Student: A glutamate sits on a helix beside a hydrophobic patch at this site on ADP-ribose pyrophosphatase, from a gammaproteobacterium. The binder is a nanobody, numbered sequentially.

Target: MKYSIIKQAPLYKGFFELSAYELRHDLFAGGECPVITRELLDRKDASGILPYDPERDEVVLIEQFRIGAMRNETGPWLIEVIAGYQEPDENPEQLVMREAIEEADCTVTDLVPMCHYHSSPGSSNEIIHLFLGRTCSEGLGGIHGLAHEGEDIRVHVVSSDTAFKWLDSGRIDSGMAIIALQWFRLNRDKIRHKWLPDGDKNPSTI

Starting binder: QVQLVESGGGLVQVGGSLRLSCVVSGSTIGYYSMGWYRQAPGKRREMVADILSYGRKYYAGSVKGRFTISRDNAKKTSYLQMNNVKPEDTGVYYCRLLADEFYWGQGTQVTVSS

Computed backbone of the complex, before any changes:
Amino acid sequence: MKYSIIKQAPLYKGFFELSAYELRHDLFAGGECPVITRELLDRKDASGILPYDPERDEVVLIEQFRIGAMRNETGPWLIEVIAGYQEPDENPEQLVMREAIEEADCTVTDLVPMCHYHSSPGSSNEIIHLFLGRTCSEGLGGIHGLAHEGEDIRVHVVSSDTAFKWLDSGRIDSGMAIIALQWFRLNRDKIRHKWLPDGDKNPSTI
Amino acid sequence: QVQLVESGGGLVQVGGSLRLSCVVSGSTIGYYSMGWYRQAPGKRREMVADILSYGRKYYAGSVKGRFTISRDNAKKTSYLQMNNVKPEDTGVYYCRLLADEFYWGQGTQVTVSS
């Protein structure tokens, strides 16, 4: 299956870059489509991390204002994983380690890759990488962020069971957080066996 | 069992070039990121270059413009082309595969002589 780009033209260059593409691609039944036009939002990749304290069975989540959620009846403050945009000299692992410190004062000692995925491939080229990170959650929480940059973040340290309750009730409705917590729910026992000595692997749930 | 084997390390003069190779056995590499890290004596291991499954590349600021990462998925191989090397590039270079976990090679020594 092949495609060809006939023309690419910028439509807007700001924080985001929007371009129009004239292209053709192969059809599943054979042959090529006619020349079509598609708009692409060219954006930086992003990476996210769910910090997990296996001894306390707690996760670290953040809450912040999201312009894309202003239509929500519950308001545009979403509970999410710690995340940021890629920089040219930083790979996904370095990014999430840095963001954990900056957004939550959270030092991560071990990483487990979850997945990478296209966030919205019909309109954007953004790819997101997700990780689980081992941390000690004692003393974490509260208000963080770089106020001069408009970054106001509330850090939530909650039990895994509380996080799953928020996931199931729809309180967590950010795609990164949904994917990370569903992955974590499926893998929590494996992670606890990997990270804990015997005797602490199945703490009480709520 | 996933194994990573680096080769191509050695002694190189300042301003010279060297090409490192990393062959992966026990896994495909097409869906995974491949990377090169280095460790100088008494320093922490640092990222040098990373190439993602879809071809996007990342470089440490200290090597950008001098080093090039590439991959050949059919040969299960990652490459690091090191050009215009500096004394600061001396260290043990480790290949890394980012799959269901982080897999590391044993490392290959690179020594830049003045």

Tutor: That glutamate is the target's E93. Every structure and binding effect we discuss is computed, not measured.

Student: The first step makes three substitutions in the binder's CDR3: R to V at position 96, A to F at 99 and F to Y at 102. R96 forms a salt bridge with target E93, A99 grazes target P113, and F102 rests against target E93, L111 and P113. Would this variant lose grip?

Tutor: Yes, its predicted grip loosens, and no reliable pose emerges. Losing the salt bridge may matter, but the three effects can't be separated.

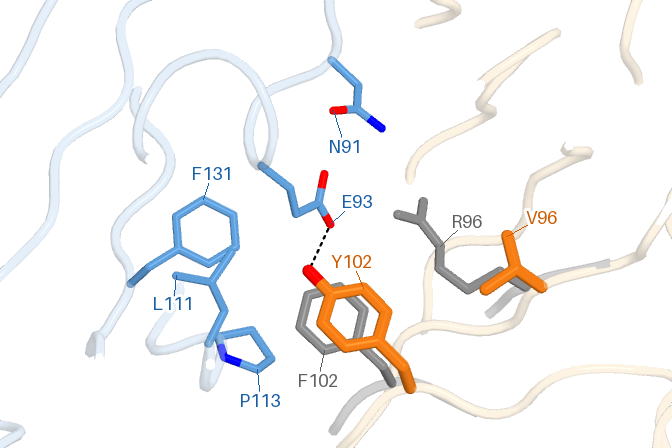
Positions 102 (F to Y) and 96 (R to V) near target E93, L111 and P113, with old side chains gray, new ones orange and target residues blue. These views use one predicted model apiece and draw its polar contacts as dashes; the description keeps to bonds found in a majority of the models.

Student: In CDR2, Y54 hydrogen-bonds to target D45 and contacts H116, I127 and H129. Tell me whether Y to N at position 54 binds better or worse.

Tutor: Better, by prediction, so it becomes the current lead. N54 keeps the D45 bond and I127 contact. Perhaps a small polar group fits this pose more easily.

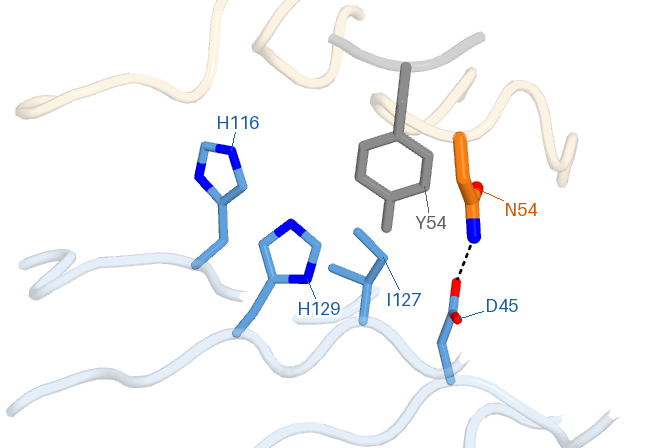
Y to N at position 54, with target D45, H116, I127 and H129.

Student: Binder R56 forms a salt bridge with target D45 and bonds to the target's R43 backbone. Suppose we change R to S at position 56. A poorer binder?

Tutor: No, a better one in the model, and we keep it. S56 hydrogen-bonds to D45, and new bonds join binder S33, Y37 and Y59 to target H129, E93 and P88, respectively. The shorter side chain may let the binder settle closer.

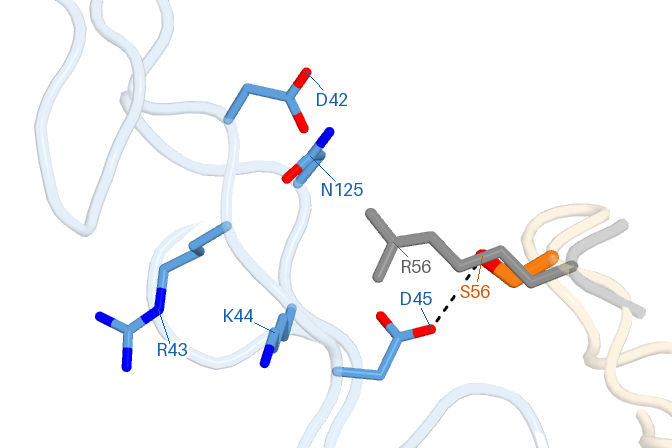
R to S at position 56, with target R43 and D45.

Student: Next come S to G at position 33, L to G at 52 and Y to K at 58. S33 bonds to target H129, L52 contacts target D45, P92 and H129, and Y58 bonds to D45 while lying along the target's Q86–P88 loop. Would the grip loosen?

Tutor: Yes, greatly, the prediction says, with no dependable pose. Much contact surface goes at once, so no single substitution can be blamed.

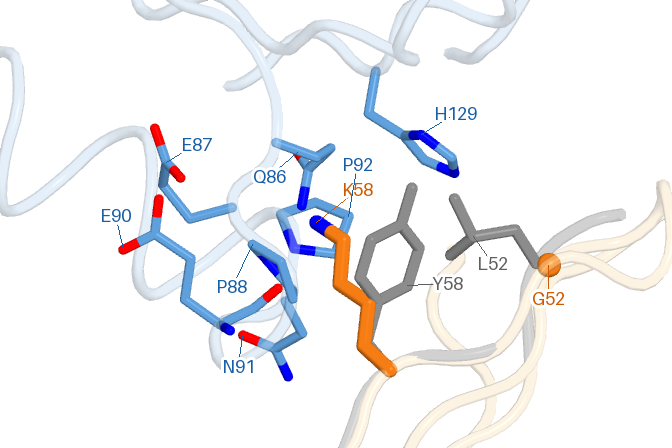
Positions 58 (Y to K) and 52 (L to G) overlaid on the earlier pose, near target Q86, P88, P92 and H129.

Student: Binder N54 still bonds to target D45 and touches I127. Is N to Y at position 54 better or worse than the current lead?

Tutor: Predicted to be worse. The ring reaches target H116 but drops the D45 bond, and the binder's CDR1 loses contacts with H116 and H129. In this pose, the bulk may displace neighbours.

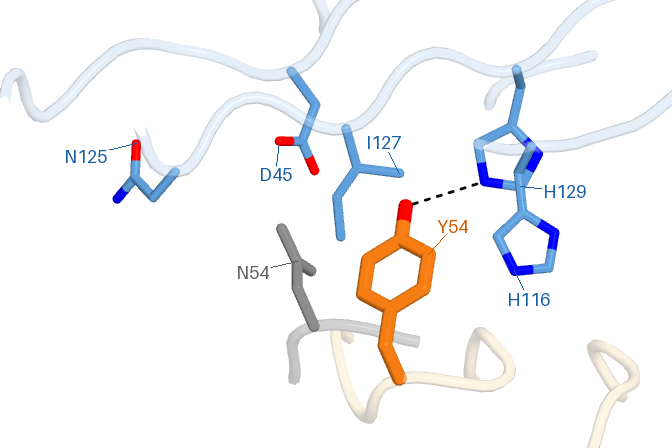
N to Y at position 54, with target D45, H116 and I127.

Student: Binder F102 nestles against target E93, L111, P113 and F131. Suppose F to Y at position 102 comes alone. Does binding suffer?

Tutor: Yes, predicted binding falls sharply. Y102 bonds to E93 but leaves F131, while binder Y37 loses its E93 bond and S33 its H129 bond. The hydroxyl seems poorly accommodated in this arrangement.

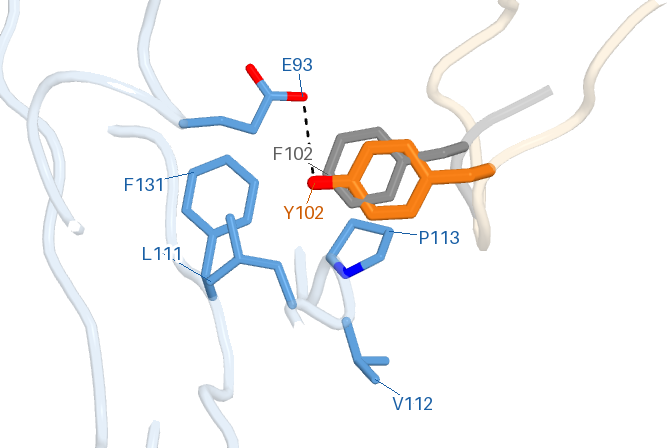
F to Y at position 102, with target E93, L111, P113 and F131.

Student: Now F to Y at position 102, starting from those same contacts, comes with I to E at 29 and M to L at 34, two CDR1 residues without steady target contact. Would this variant lose grip?

Tutor: No, its modelled grip tightens, and all three carry forward. The pose shifts, and Y102 bonds to the target's L111 backbone. Binder Y32 leaves target H116 for P113 and F131 and bonds to H129. E29 and L34 make no steady contact, so one or both may act by reshaping CDR1.

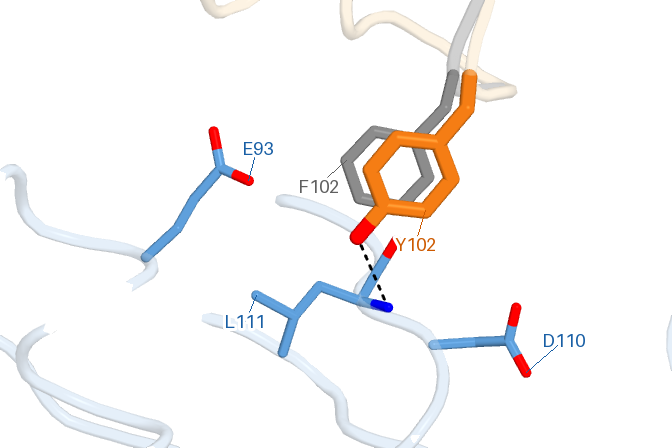
F to Y at position 102, with the old binder overlaid on the new pose, near target E93, D110 and L111.

Student: Binder S33 now only brushes target E93. Tell me whether S to K at position 33 helps or hurts.

Tutor: It hurts badly in the prediction, leaving no trustworthy pose. Despite the attractive charge, lysine probably lacks room.

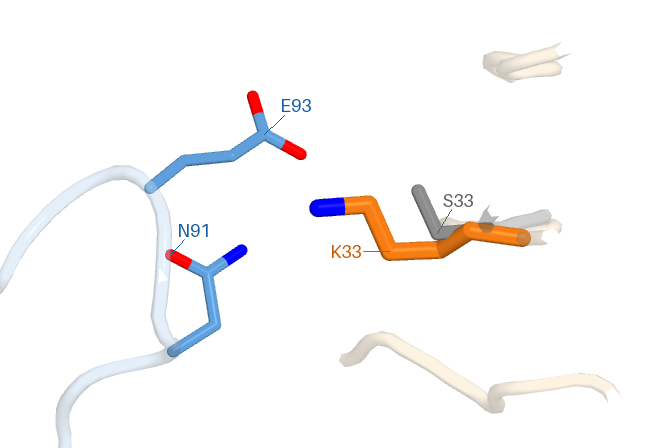
S to K at position 33, overlaid on the earlier pose, near target N91 and E93.

Student: Binder L52 lightly touches target P92 and H129. Suppose we change L to Q at position 52. Is the binder poorer?

Tutor: Yes, it is predicted to be. Q52 leans on H129, and hydrogen bonds appear elsewhere, so the contacts don't explain the decline.

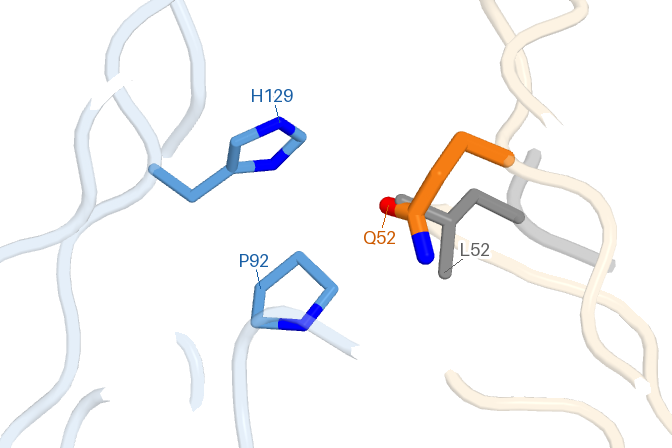
L to Q at position 52, with target P92 and H129.

Student: Binder R96 still pairs with target E93. Would R to K at position 96 loosen the grip?

Tutor: No, the computed grip tightens, giving a new lead. K96 keeps the salt bridge, binder S33 bonds to E93, and binder Y37 bonds to target N91. Lysine's smaller tip may leave room for these neighbours.

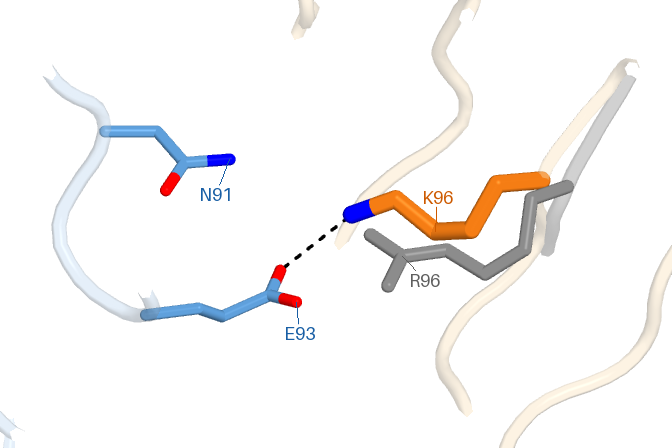
R to K at position 96, with target N91 and E93.

Student: Consider T to S at position 28, G to N at 30 and N to Y at 54. The first two have no steady target contact, and N54 now just skims target H116, I127 and H129. Better or worse?

Tutor: Neither; predicted binding looks about equal, so the lead stays. S28 and N30 make no steady contact, while Y54 meets H116 and bonds to H129. The shifted pose may tolerate the ring, though its effect isn't isolated.

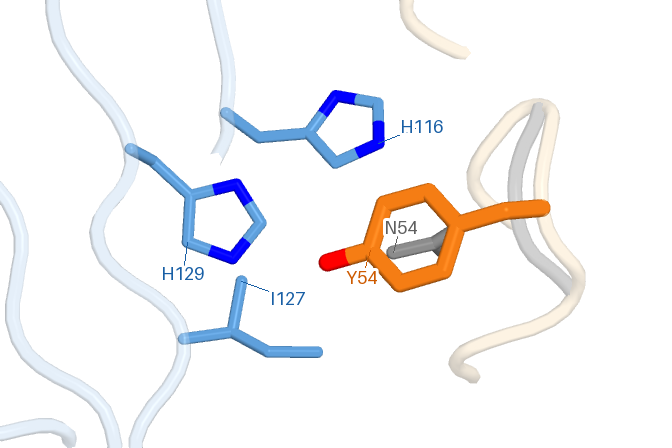
N to Y at position 54, with target H116, I127 and H129.

Student: Suppose G to N at position 30 comes alone, where the glycine has no lasting contact. Any poorer?

Tutor: No, about as good by prediction, and it isn't kept. N30 likewise stays clear of the target.

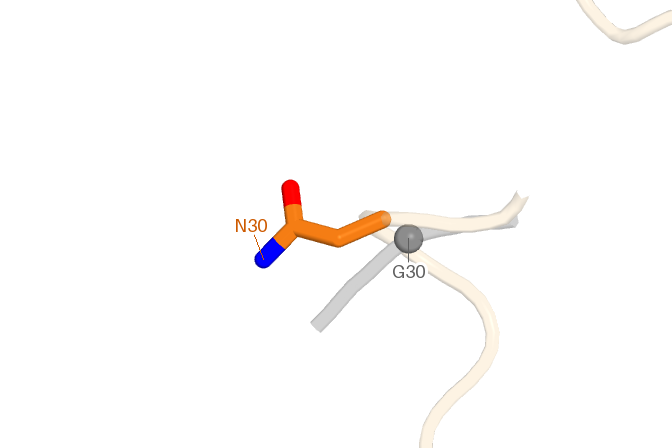
G to N at position 30, with no target residue close enough to draw.

Student: Binder Y58 lies across target Q86, E90, N91 and P92. Would Y to V at position 58 cost grip?

Tutor: Yes, a great deal in the model. V58 reaches only E90 and N91, and binder M47 loses its N91 contact. Valine seems too small to cover this loop.

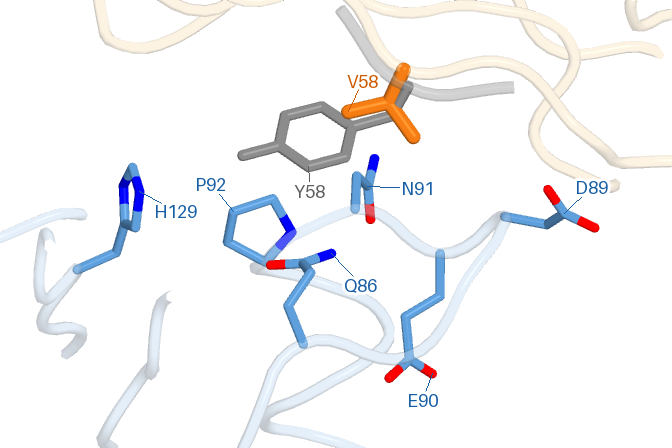
Y to V at position 58, with target Q86, E90, N91 and P92.

Student: Binder S56 no longer has a steady partner. Tell me whether S to K at position 56 binds better or worse.

Tutor: Neither, as computed, so serine stays. K56 finds no partner either, suggesting this position now lies outside the interface.

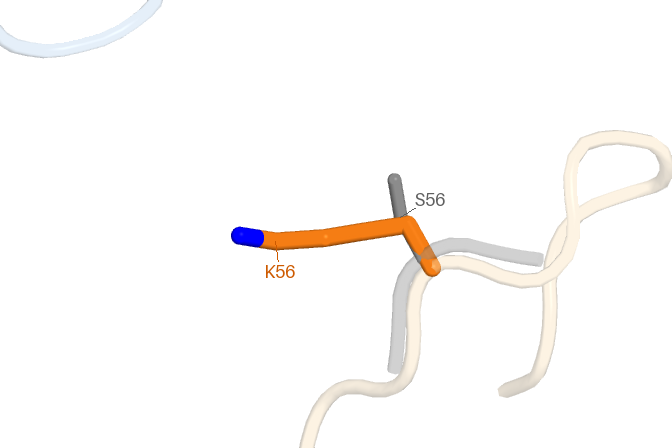
S to K at position 56, with no target residue close enough to draw.

Student: Binder Y102 now bonds to target E93 and presses against it and L111. Suppose we change Y to K at position 102. A poorer binder?

Tutor: Yes, far poorer by prediction, with no convincing pose. A positive charge apparently can't replace the ring's packing.

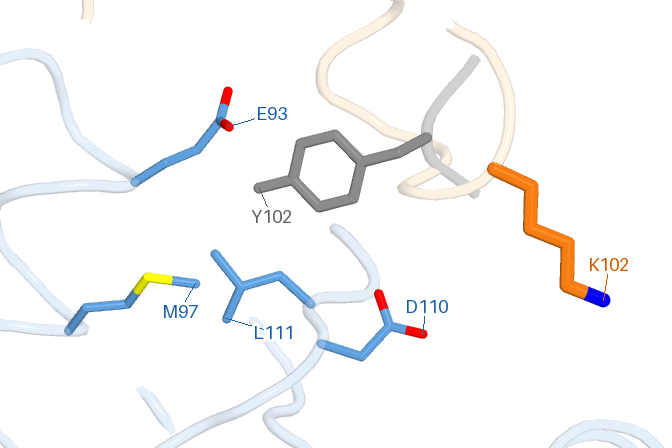
Y to K at position 102, overlaid on the earlier pose, near target E93 and L111.

Student: Take D to H at position 50, N to D at 54 and L to S at 98. D50 bonds to target N91 but sits near the like-charged E93, N54 skims target H116, I127 and H129, and L98 contacts target E93 and P113. Would the grip weaken?

Tutor: Yes, the predicted grip weakens severely, and the pose is uncertain. Lost packing or a lost N91 bond could outweigh any relief from repulsion, but neither is tested alone.

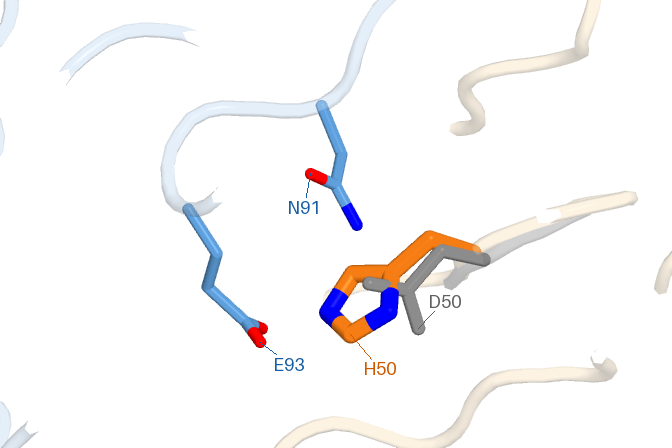
D to H at position 50, overlaid on the earlier pose, near target N91 and E93.

Student: Binder Y32 covers target P113, H129 and F131 and bonds to H129. Is Y to M at position 32 better or worse?

Tutor: Much worse, the model says. M32 touches the same three residues but lacks the hydrogen bond. That bond, the flat ring or both probably matter.

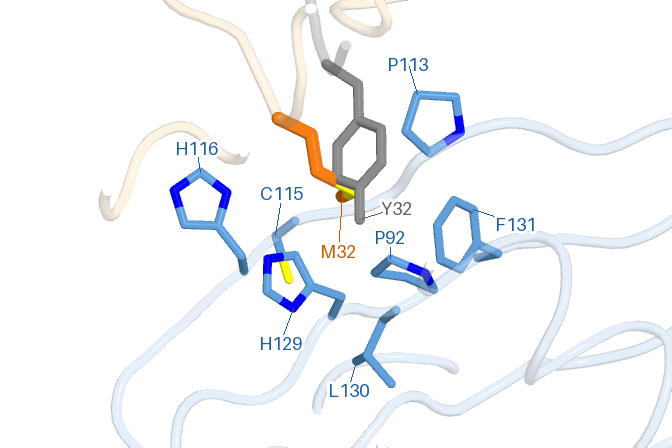
Y to M at position 32, with target P113, H129 and F131.

Student: Which design comes out best overall?

Tutor: The lead carrying E29, L34, N54, S56, K96 and Y102, which is predicted to bind far better than the start: QVQLVESGGGLVQVGGSLRLSCVVSGSTEGYYSLGWYRQAPGKRREMVADILSNGSKYYAGSVKGRFTISRDNAKKTSYLQMNNVKPEDTGVYYCKLLADEYYWGQGTQVTVSS

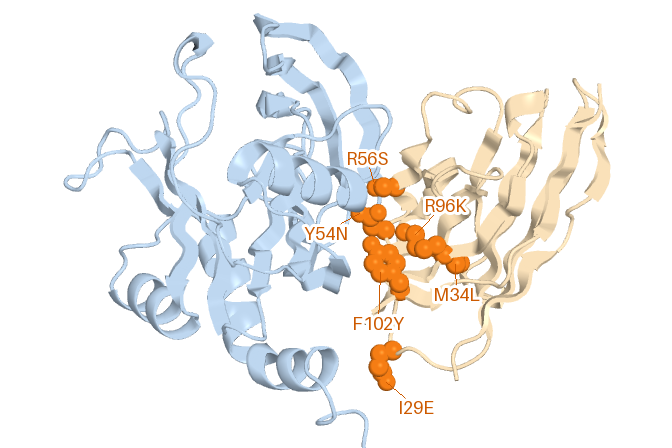
The final complex, with the target pale blue, the binder pale orange and side chains that differ from the start as orange spheres.

Student: So what does this target want from a binder?

Tutor: The predictions favor surrounding target E93 with a positive charge at binder position 96, preferably lysine, and a small hydrogen-bonding residue at 33. They favor aromatic rings at 32, over the target's P113, H129 and F131, at 58, across its Q86–P92 stretch, and at 102, beside its L111. Tyrosine at 102 is favored only alongside the substitutions at 29 and 34.

Binder Y37, M47 and D50 also meet target N91, and binder L98 meets target P113, though none is tested alone. Leucine beats glutamine at 52, while 30, 56 and perhaps 54 look tolerant in the final pose. The predictions argue against replacing those three rings with nonaromatic side chains, or putting lysine at 33 or 102 just because a glutamate is nearby.